The target was holo-[acyl-carrier-protein] synthase from Acidobacteriota.

Target sequence: MILGLGTDVCPAARWQHLLERFGEKALRRVLASEEADYLLRGNRMRLPERAAGRWALREAFGKALGVGLDGWSWKQLRYLDGKLWAEGELAVMIQARGIQRIHGSVTHDGGTAIAVVILEGLDSQARVPIND

Starting minibinder sequence: SVEELVELAESDPEEGRRYFRENKPYLVVAIDDDNLRRIKRLLKRLAKRVLRRRRDRRVRRRLREKIRRADRINDPESVADWMVGVMSFVFSIQ

Here is the predicted structure of the unmutated complex.
Amino acid sequence: MILGLGTDVCPAARWQHLLERFGEKALRRVLASEEADYLLRGNRMRLPERAAGRWALREAFGKALGVGLDGWSWKQLRYLDGKLWAEGELAVMIQARGIQRIHGSVTHDGGTAIAVVILEGLDSQARVPIND
Amino acid sequence: SVEELVELAESDPEEGRRYFRENKPYLVVAIDDDNLRRIKRLLKRLAKRVLRRRRDRRVRRRLREKIRRADRINDPESVADWMVGVMSFVFSIQ
Repeated sequence: MILGLGTDVCPAARWQHLLERFGEKALRRVLASEEADYLLRGNRMRLPERAAGRWALREAFGKALGVGLDGWSWKQLRYLDGKLWAEGELAVMIQARGIQRIHGSVTHDGGTAIAVVILEGLDSQARVPIND
Repeated sequence: SVEELVELAESDPEEGRRYFRENKPYLVVAIDDDNLRRIKRLLKRLAKRVLRRRRDRRVRRRLREKIRRADRINDPESVADWMVGVMSFVFSIQ
């Protein structure tokens, strides 16, 4: 059962400007440490678009939850190995809402990152943790 | 800037919403030890002004909670999270 759906678009140029001005602080303020480390080890030419994708995923995730970016820690969400992962207090909140799986996807076109998030779960009796 | 965001929230809320949406990551990342106290002061004052104009008991409770939260946070990450929460709520009730 789909419990939520969110989409967002984020220009890579916005994140190019952020990275030029603030360096890796721009990533570490928003992303999980593991996520930021992964991006910083990768192709620096693609860093702005990849950062924009991670931001768009958070915006889309917030839309899928129905609360935007308010009331949850953005660093407790991460996009690694093509999957979204939730930890800590965010994972507890997700479980309390009956969410069993989090699906996320990012694509890039024309200097823009596009993210989609789908929250999947069972009916009102679902209590299982969000997996891997 | 957070200053521009606060001004727009009261003078032109539709433009403020657009500005917030388009500049949110910049606003978040720009908070540091040098400006967090000033940002807290600006947002507390905004929240107090909005509180004076609202009669709905639930809205008032939410605003008071956000105002009190400011006194318990003193690091850039916490202030950034709080700023997003305050502004999201302020725009949602307009």

All structures and binding effects described here were predicted by computation, and none was measured in a laboratory.

The first variant, Y26F, left predicted affinity about where it was. Tyr26, on the binder's second helix, had rested against the target's His17 and Leu18, and phenylalanine kept only the Leu18 contact. The hydroxyl and the contact with His17 apparently mattered little. The starting design remained the running best.

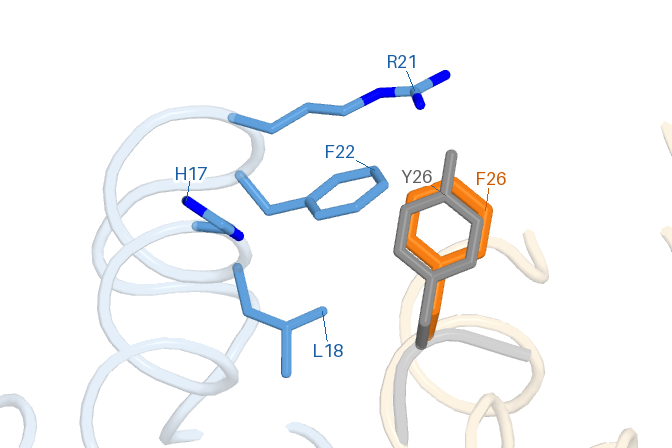
Y26F, with the old side chain in gray, the new one in orange, and the target's His17, Leu18, Arg21 and Phe22 in blue. Dashes in these pictures mark polar contacts in a single prediction; the text goes by what most predictions agree on, which may be fewer bonds.

V29M and K66G together gave what was expected to be a weaker binder. Val29, also on helix 2, had nestled among the target's Leu18, Phe22, Ala26 and Arg29, with its backbone hydrogen-bonded to Lys25. Methionine touched Lys25 but lost that bond and the Leu18 contact. On helix 4, glycine removed the salt bridge from the binder's Lys66 to the target's Asp70, and it is a poor helix former besides. Either edit could have been responsible, and neither was kept.

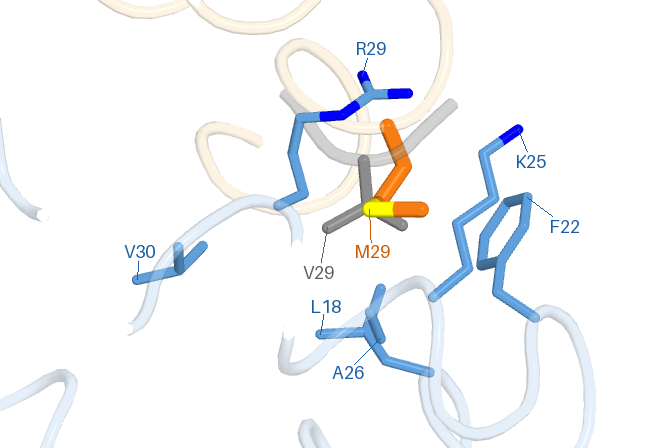
V29M among the target's Leu18, Phe22, Lys25, Ala26, Arg29 and Val30.

With P76A, predicted affinity was essentially unchanged. Pro76, on the binder's fifth helix, only grazed the target's Arg29, and alanine did the same, so there was little to gain or lose. Proline stayed.

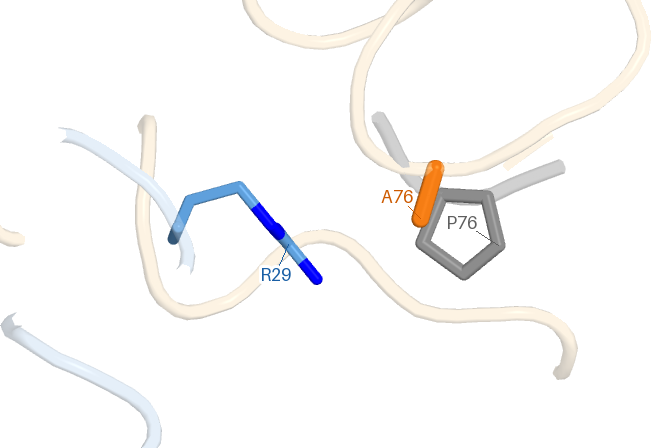
P76A beside the target's Arg29.

V29E made predicted affinity far lower. Glutamate still touched the target's Leu18, Phe22, Ala26 and Arg29, and the binder's Glu77 gained a contact with that arginine, but the backbone hydrogen bond to the target's Lys25 disappeared. Placing a carboxylate among largely nonpolar side chains probably added a desolvation cost, with no salt bridge to repay it. The edit was dropped.

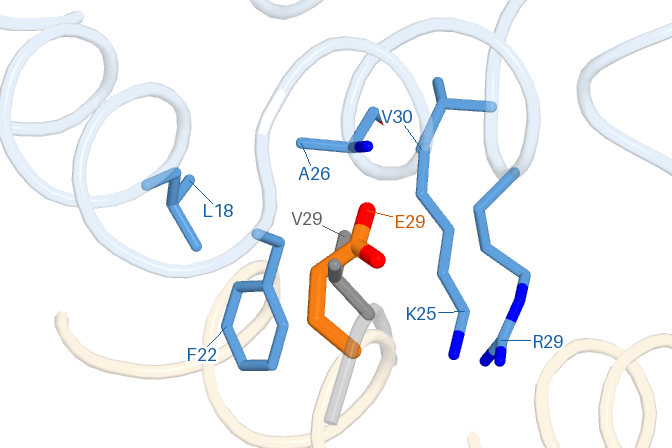
V29E with the target's Leu18, Phe22, Lys25, Ala26 and Arg29 around it.

The I31V variant was expected to be a stronger binder, and it became the running best. Position 31 lies in the loop after the binder's second helix, and its backbone hydrogen-bonded to the target's Arg29 both before and after the edit. The contacts therefore did not explain the gain, although a side chain shorter by one methyl group may have let the loop settle more comfortably.

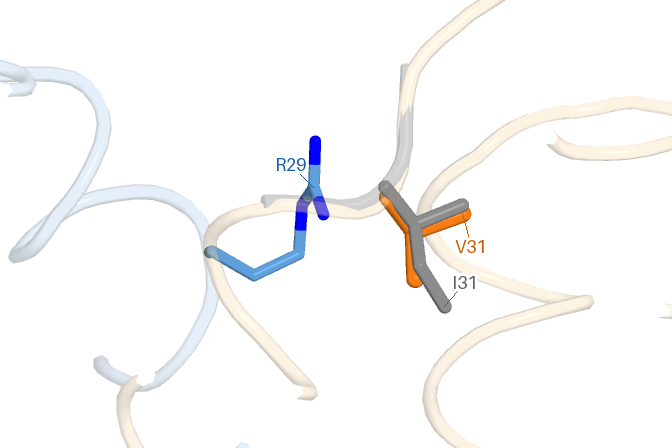
I31V near the target's Arg29.

Adding K24W and V29Y to this design gave a far lower predicted affinity. On helix 2, Lys24 had lain against the target's Trp55 and formed a salt bridge with its Glu59. Tryptophan reached Trp55 and Trp74 but exchanged the salt bridge for a hydrogen bond. Tyrosine at binder position 29 touched the target's Leu18, Phe22 and Arg29, losing Ala26 and the backbone bond to Lys25.

The disturbance spread further. The binder's Pro25 left the target's Trp15 and Trp55, its Val28 lost a backbone bond to the target's Arg29, and its Arg21 approached the like-charged Lys63 of the target. A new salt bridge and backbone bond from the binder's Glu77 to Arg29 did not compensate. One or both bulky rings may have kept helix 2 from seating well, and both were discarded.

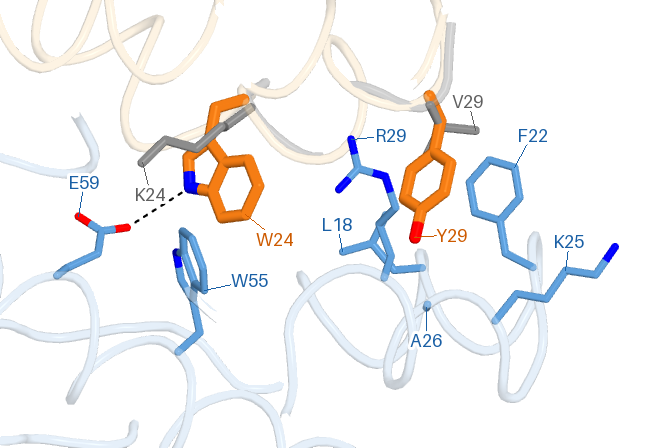
V29Y and K24W, with the old binder laid onto the new pose, near the target's Leu18, Phe22, Arg29, Trp55 and Glu59.

Predicted affinity was lower with V29L. Like methionine, leucine contacted the target's Phe22, Lys25, Ala26 and Arg29 while losing Leu18 and the backbone bond to Lys25. The binder's Val31 also lost its backbone bond to Arg29, and its Pro25 came away from the target's Arg14 and Trp15. Hydrophobicity alone seemed insufficient here, suggesting that valine's compact shape helped position the neighbouring backbone. Valine was retained.

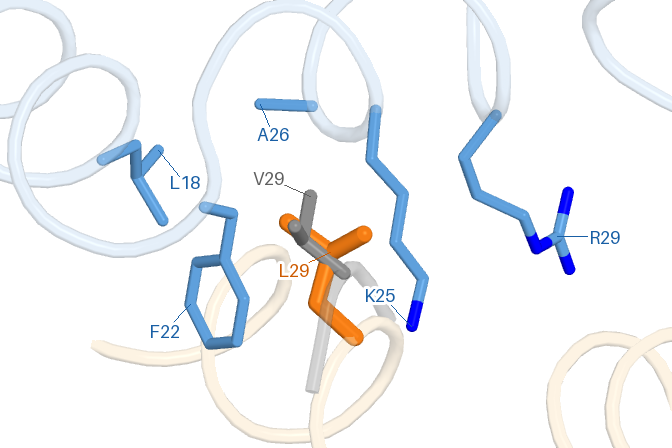
V29L facing the target's Leu18, Phe22, Lys25, Ala26 and Arg29.

A80W produced a variant expected to be a much weaker binder. Ala80, on helix 5, had scarcely reached the target's Arg29, whereas tryptophan pressed against Arg29 and Trp74 and hydrogen-bonded to the arginine's backbone. The binder's Pro76 also met Arg29. Over on helix 2, however, Lys24 lost its packing against the target's Glu59, and Pro25 parted from the target's Trp15 and Leu18. The indole may have acted as a wedge, gaining local contacts at the expense of the wider fit. It was not carried forward.

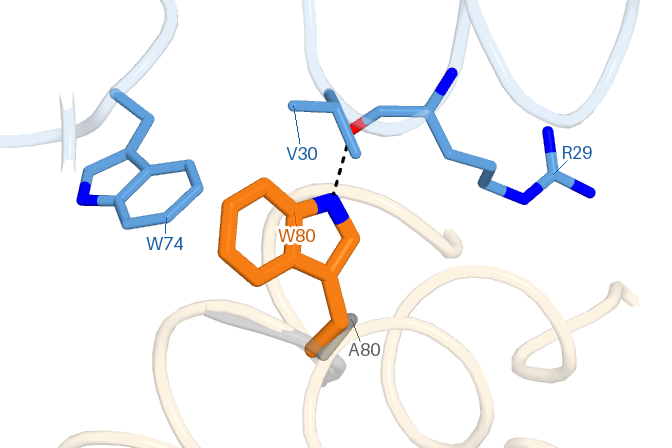
A80W alongside the target's Arg29, Val30 and Trp74.

For V31Y, predicted affinity was far lower. The loop residue kept its backbone bond to the target's Arg29, but the ring found no steady partner on the target. The binder's Val29 switched its backbone bond from the target's Lys25 to Arg29, while its Val28 and Pro25 lost their packing against Arg29 and Leu18, respectively. The binder's Asp81 gained a contact with the target's Ser73. A large side chain here probably displaced the end of helix 2, and Val31 stayed.

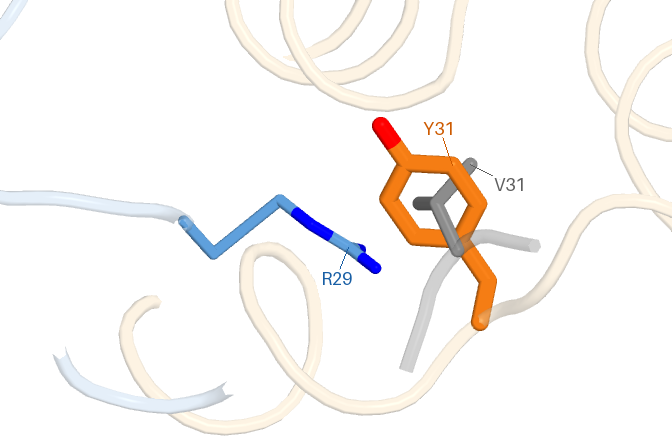
V31Y next to the target's Arg29.

With V84L, the design was expected to be a weaker binder. Val84, on helix 5, touched the target's Leu69 in the running best, and leucine reached both Leu69 and Trp74. No contact was lost, so the contacts offered no clear reason for the decline. The running best kept its valine.

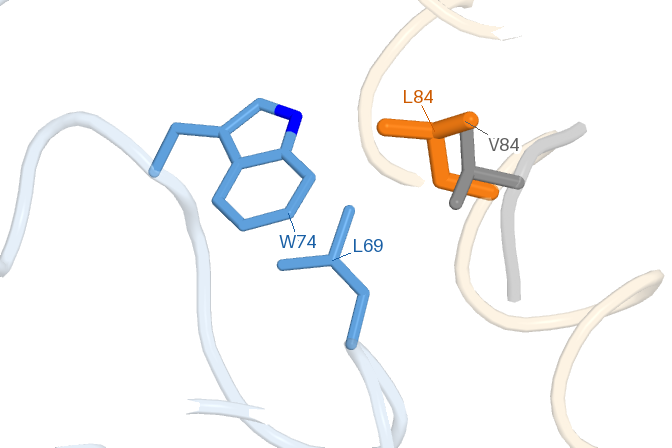
V84L with the target's Leu69 and Trp74.

Y26E led to a much lower predicted affinity. In the running best, Tyr26 lay against the target's Leu18, Arg21 and Phe22 and hydrogen-bonded to that arginine. Glutamate made no lasting contact with the target, despite the positive charge on offer, and the binder adopted a different pose. Since phenylalanine had been tolerated, the aromatic ring looked like the part that held this region in place. The edit was rejected.

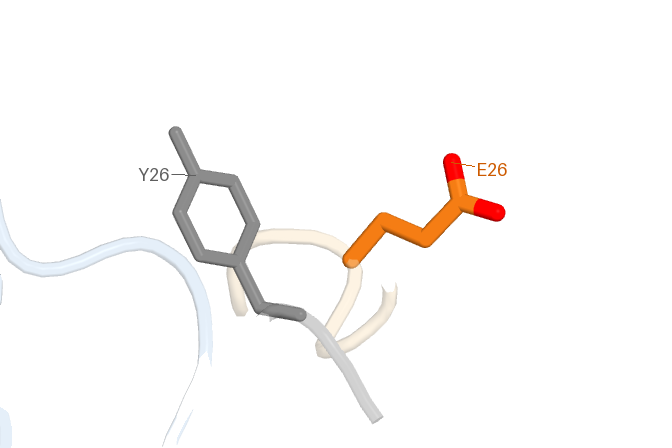
Y26E, with the old binder laid onto the new pose and no target residue close enough to be drawn.

The S92T variant had a lower predicted affinity. Neither serine nor threonine at this helix 5 position touched the target consistently. Elsewhere, the binder's Val28 lost both its packing and its backbone bond with the target's Arg29, its Pro25 lost the target's Trp15, and its Asp81 gained the target's Ser73. Any effect was presumably indirect, and the contacts did not show how it was transmitted. Serine remained.

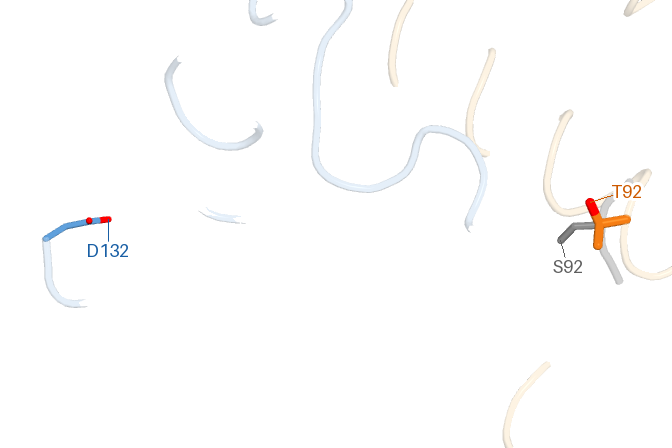
S92T and the target's Asp132.

P76W was expected to make the design a weaker binder. Tryptophan made a real contact with the target's Arg29, which proline had only brushed. Meanwhile the binder's Val28 lost its packing and backbone bond with that arginine, and its Val29 lost the backbone bond to the target's Lys25. Given that alanine had been harmless here, the large ring probably competed with helix 2 for Arg29. The variant was set aside.

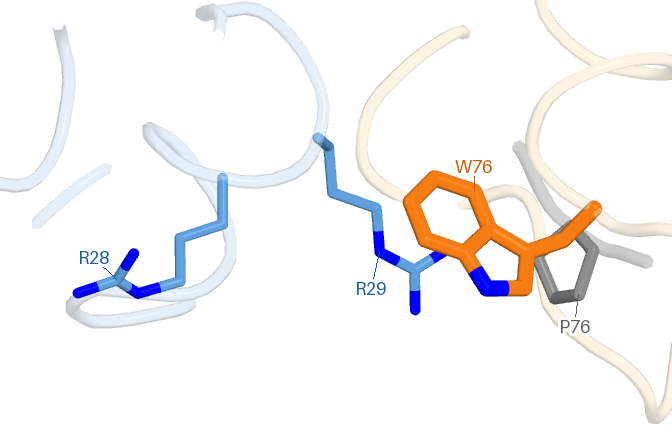
P76W near the target's Arg28 and Arg29.

P25A and E77D together gave a higher predicted affinity, and both entered the running best. On helix 2, Pro25 had touched the target's Arg14, Trp15, Leu18 and Trp55, of which alanine kept only Trp55. On helix 5, Glu77 had leaned on the target's Arg29 and Lys75 but formed a salt bridge only with the lysine, while the shorter aspartate paired with both.

The binder also gained a backbone bond from Val29 to the target's Arg29 and a contact from Asp81 to the target's Leu69, though its Glu22 lost a backbone bond to the target's Arg14. Better charge pairing was a plausible cause of the gain, as was a more relaxed helix without proline, but no variant separated the two edits.

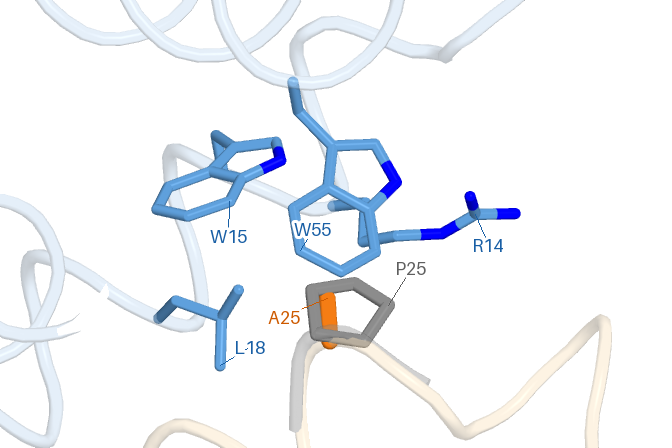
P25A among the target's Arg14, Trp15, Leu18 and Trp55.

After D77L, predicted affinity was far lower. Leucine still touched the target's Lys75 but could not replace the salt bridges to it and Arg29. The binder's Val28 and Ala30 lost their packing against the target's Arg29 and Phe22, respectively, and its Val29 lost the backbone bond to Lys25. A new salt bridge from the binder's Asp32 to that lysine did not make up the difference, nor did the return of Glu22's bond to the target's Arg14. This basic patch appeared to need a negative partner, and Asp77 was kept.

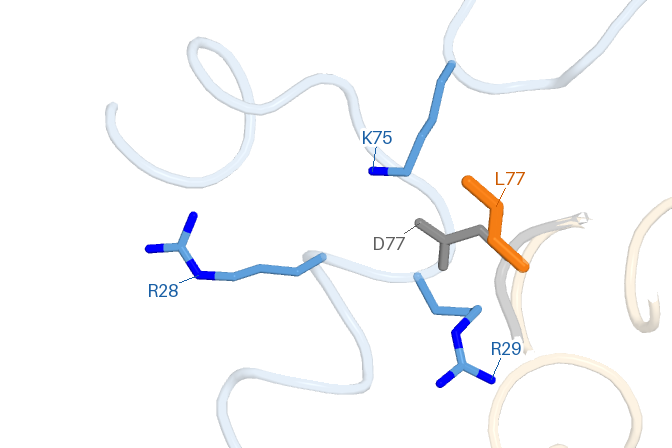
D77L beside the target's Arg28, Arg29 and Lys75.

D81Q yielded what was expected to be a stronger binder, which became the running best. Asp81, on helix 5, had contacted the target's Leu69 and Ser73 and hydrogen-bonded to the serine. Glutamine instead bonded to the backbone of the target's Trp72 and lay against Trp74. Its longer reach and neutral amide, which can donate hydrogen bonds as well as accept them, probably suited this mixture of loop backbone and aromatic surface.

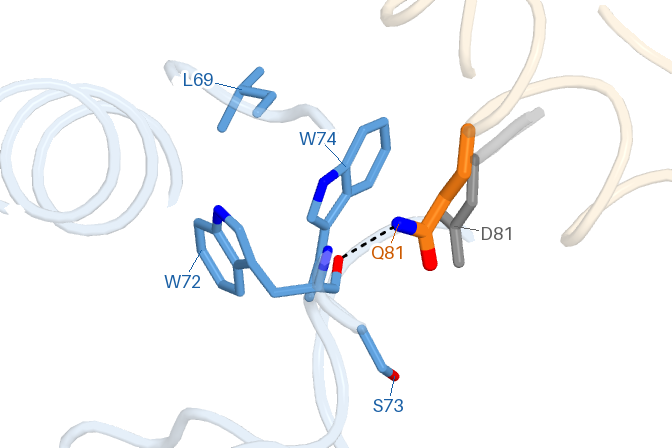
D81Q with the target's Leu69, Trp72, Ser73 and Trp74.

Combining E22D with Y26F made no appreciable difference to predicted affinity. At position 22 of helix 2, either acid only skimmed the target's Arg14. Phenylalanine at binder position 26 preserved the contacts with the target's Leu18 and Phe22, and rested against its Arg21 where tyrosine had made a hydrogen bond. Neither edit was adopted.

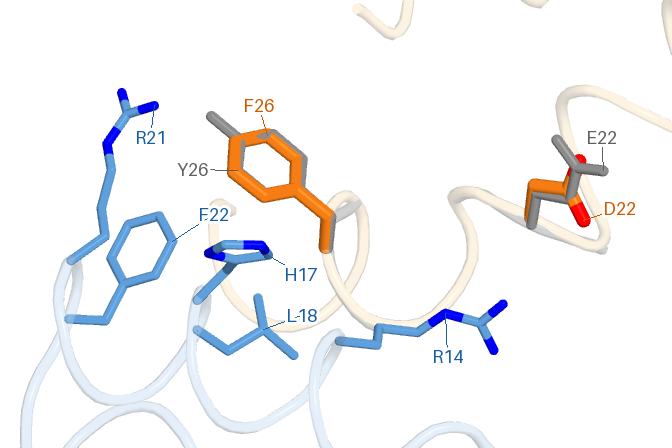
Y26F and E22D near the target's Arg14, His17, Leu18, Arg21 and Phe22.

A variant carrying K24I and V28Y was expected to be a weaker binder. Isoleucine kept the contact with the target's Trp55 and added Leu69 but gave up the salt bridge to Glu59. Tyrosine reproduced Val28's contacts with the target's Arg29 and Trp74. Elsewhere, the binder's Val29 and Val31 lost backbone bonds to the target's Lys25, and its Arg62 lost a salt bridge to the target's Asp70, despite new packing against His17, Lys25 and Arg29. The lost polar interactions probably outweighed that packing, though neither edit could be blamed alone. Both were dropped.

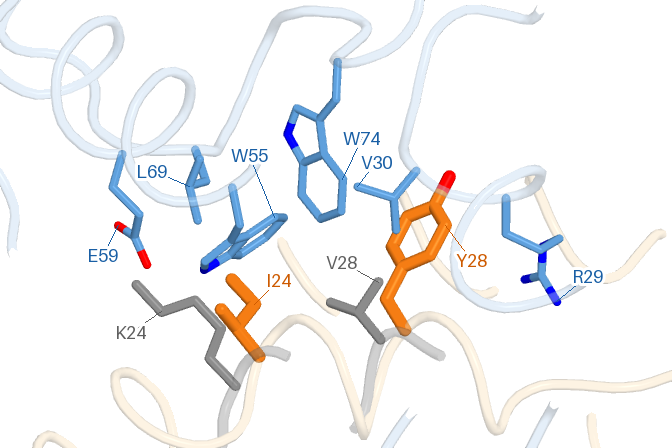
V28Y and K24I with the target's Arg29, Trp55, Glu59, Leu69 and Trp74.

Y26F alone, now made on the running best, left predicted affinity about the same. The ring again lay against the target's Leu18 and Phe22 and traded its hydrogen bond to the target's Arg21 for a packing contact. This supported the inference that the hydroxyl was dispensable, and the running best stayed as it was.

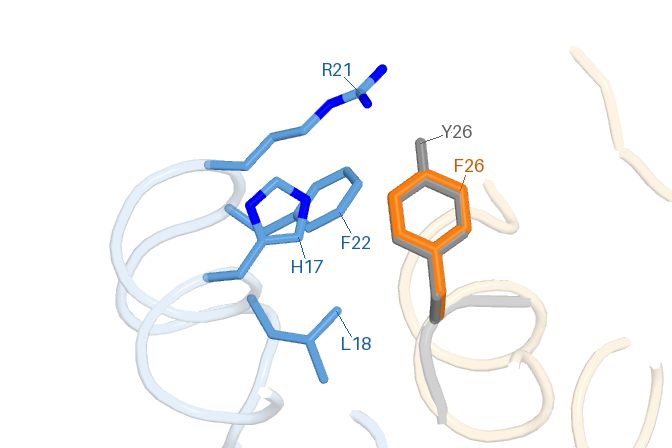
Y26F against the target's His17, Leu18, Arg21 and Phe22.

The overall best design carried P25A, I31V, E77D and D81Q, and its predicted affinity was far higher than that of the starting design. Its interface was modelled with confidence.

Final minibinder sequence: SVEELVELAESDPEEGRRYFRENKAYLVVAVDDDNLRRIKRLLKRLAKRVLRRRRDRRVRRRLREKIRRADRINDPDSVAQWMVGVMSFVFSIQ

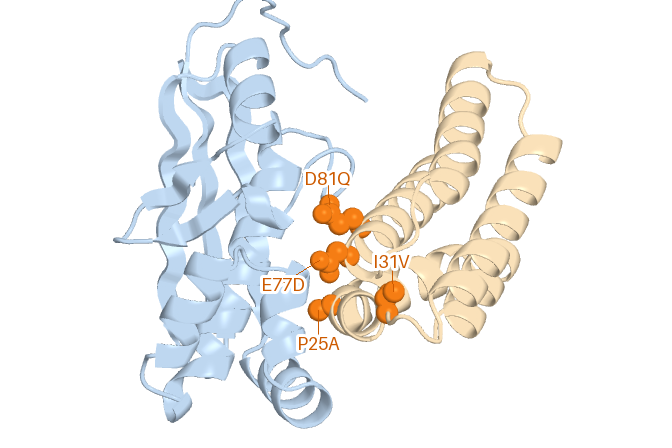
The whole final complex, with the target in pale blue, the binder in pale orange, and the side chains changed by P25A, I31V, E77D and D81Q as orange spheres.

The predictions favored an interface carried mainly by the binder's second and fifth helices. Against the target's Leu18 and Phe22, helix 2 did best with an aromatic ring at position 26, either tyrosine or phenylalanine, and a compact valine at 29. Valine was also preferred at loop position 31, where the backbone joined those of binder residues 28 and 29 in a network of hydrogen bonds to the target's Lys25 and Arg29. The best design placed Lys24 and Ala25 against the target's Trp55, paired that lysine with the target's Glu59, and offered Arg62 and Lys66 from helix 4 to the target's Asp70, although none of these was tested alone.

On helix 5, the predictions favored an acid at 77, with aspartate bridging the target's Arg29 and Lys75, glutamine at 81 beside its Trp72 and Trp74, and valine at 84 against its Leu69 and Trp74. They disfavored glutamate at binder positions 26 and 29, leucine at 29, 77 and 84, threonine at 92, and large aromatics at 31, 76 and 80. Bulkier side chains often gained contacts of their own while predicted affinity fell, so the modelled preference was for residues that fitted closely and left the hydrogen bonds and salt bridges around the target's Lys25 and Arg29 intact.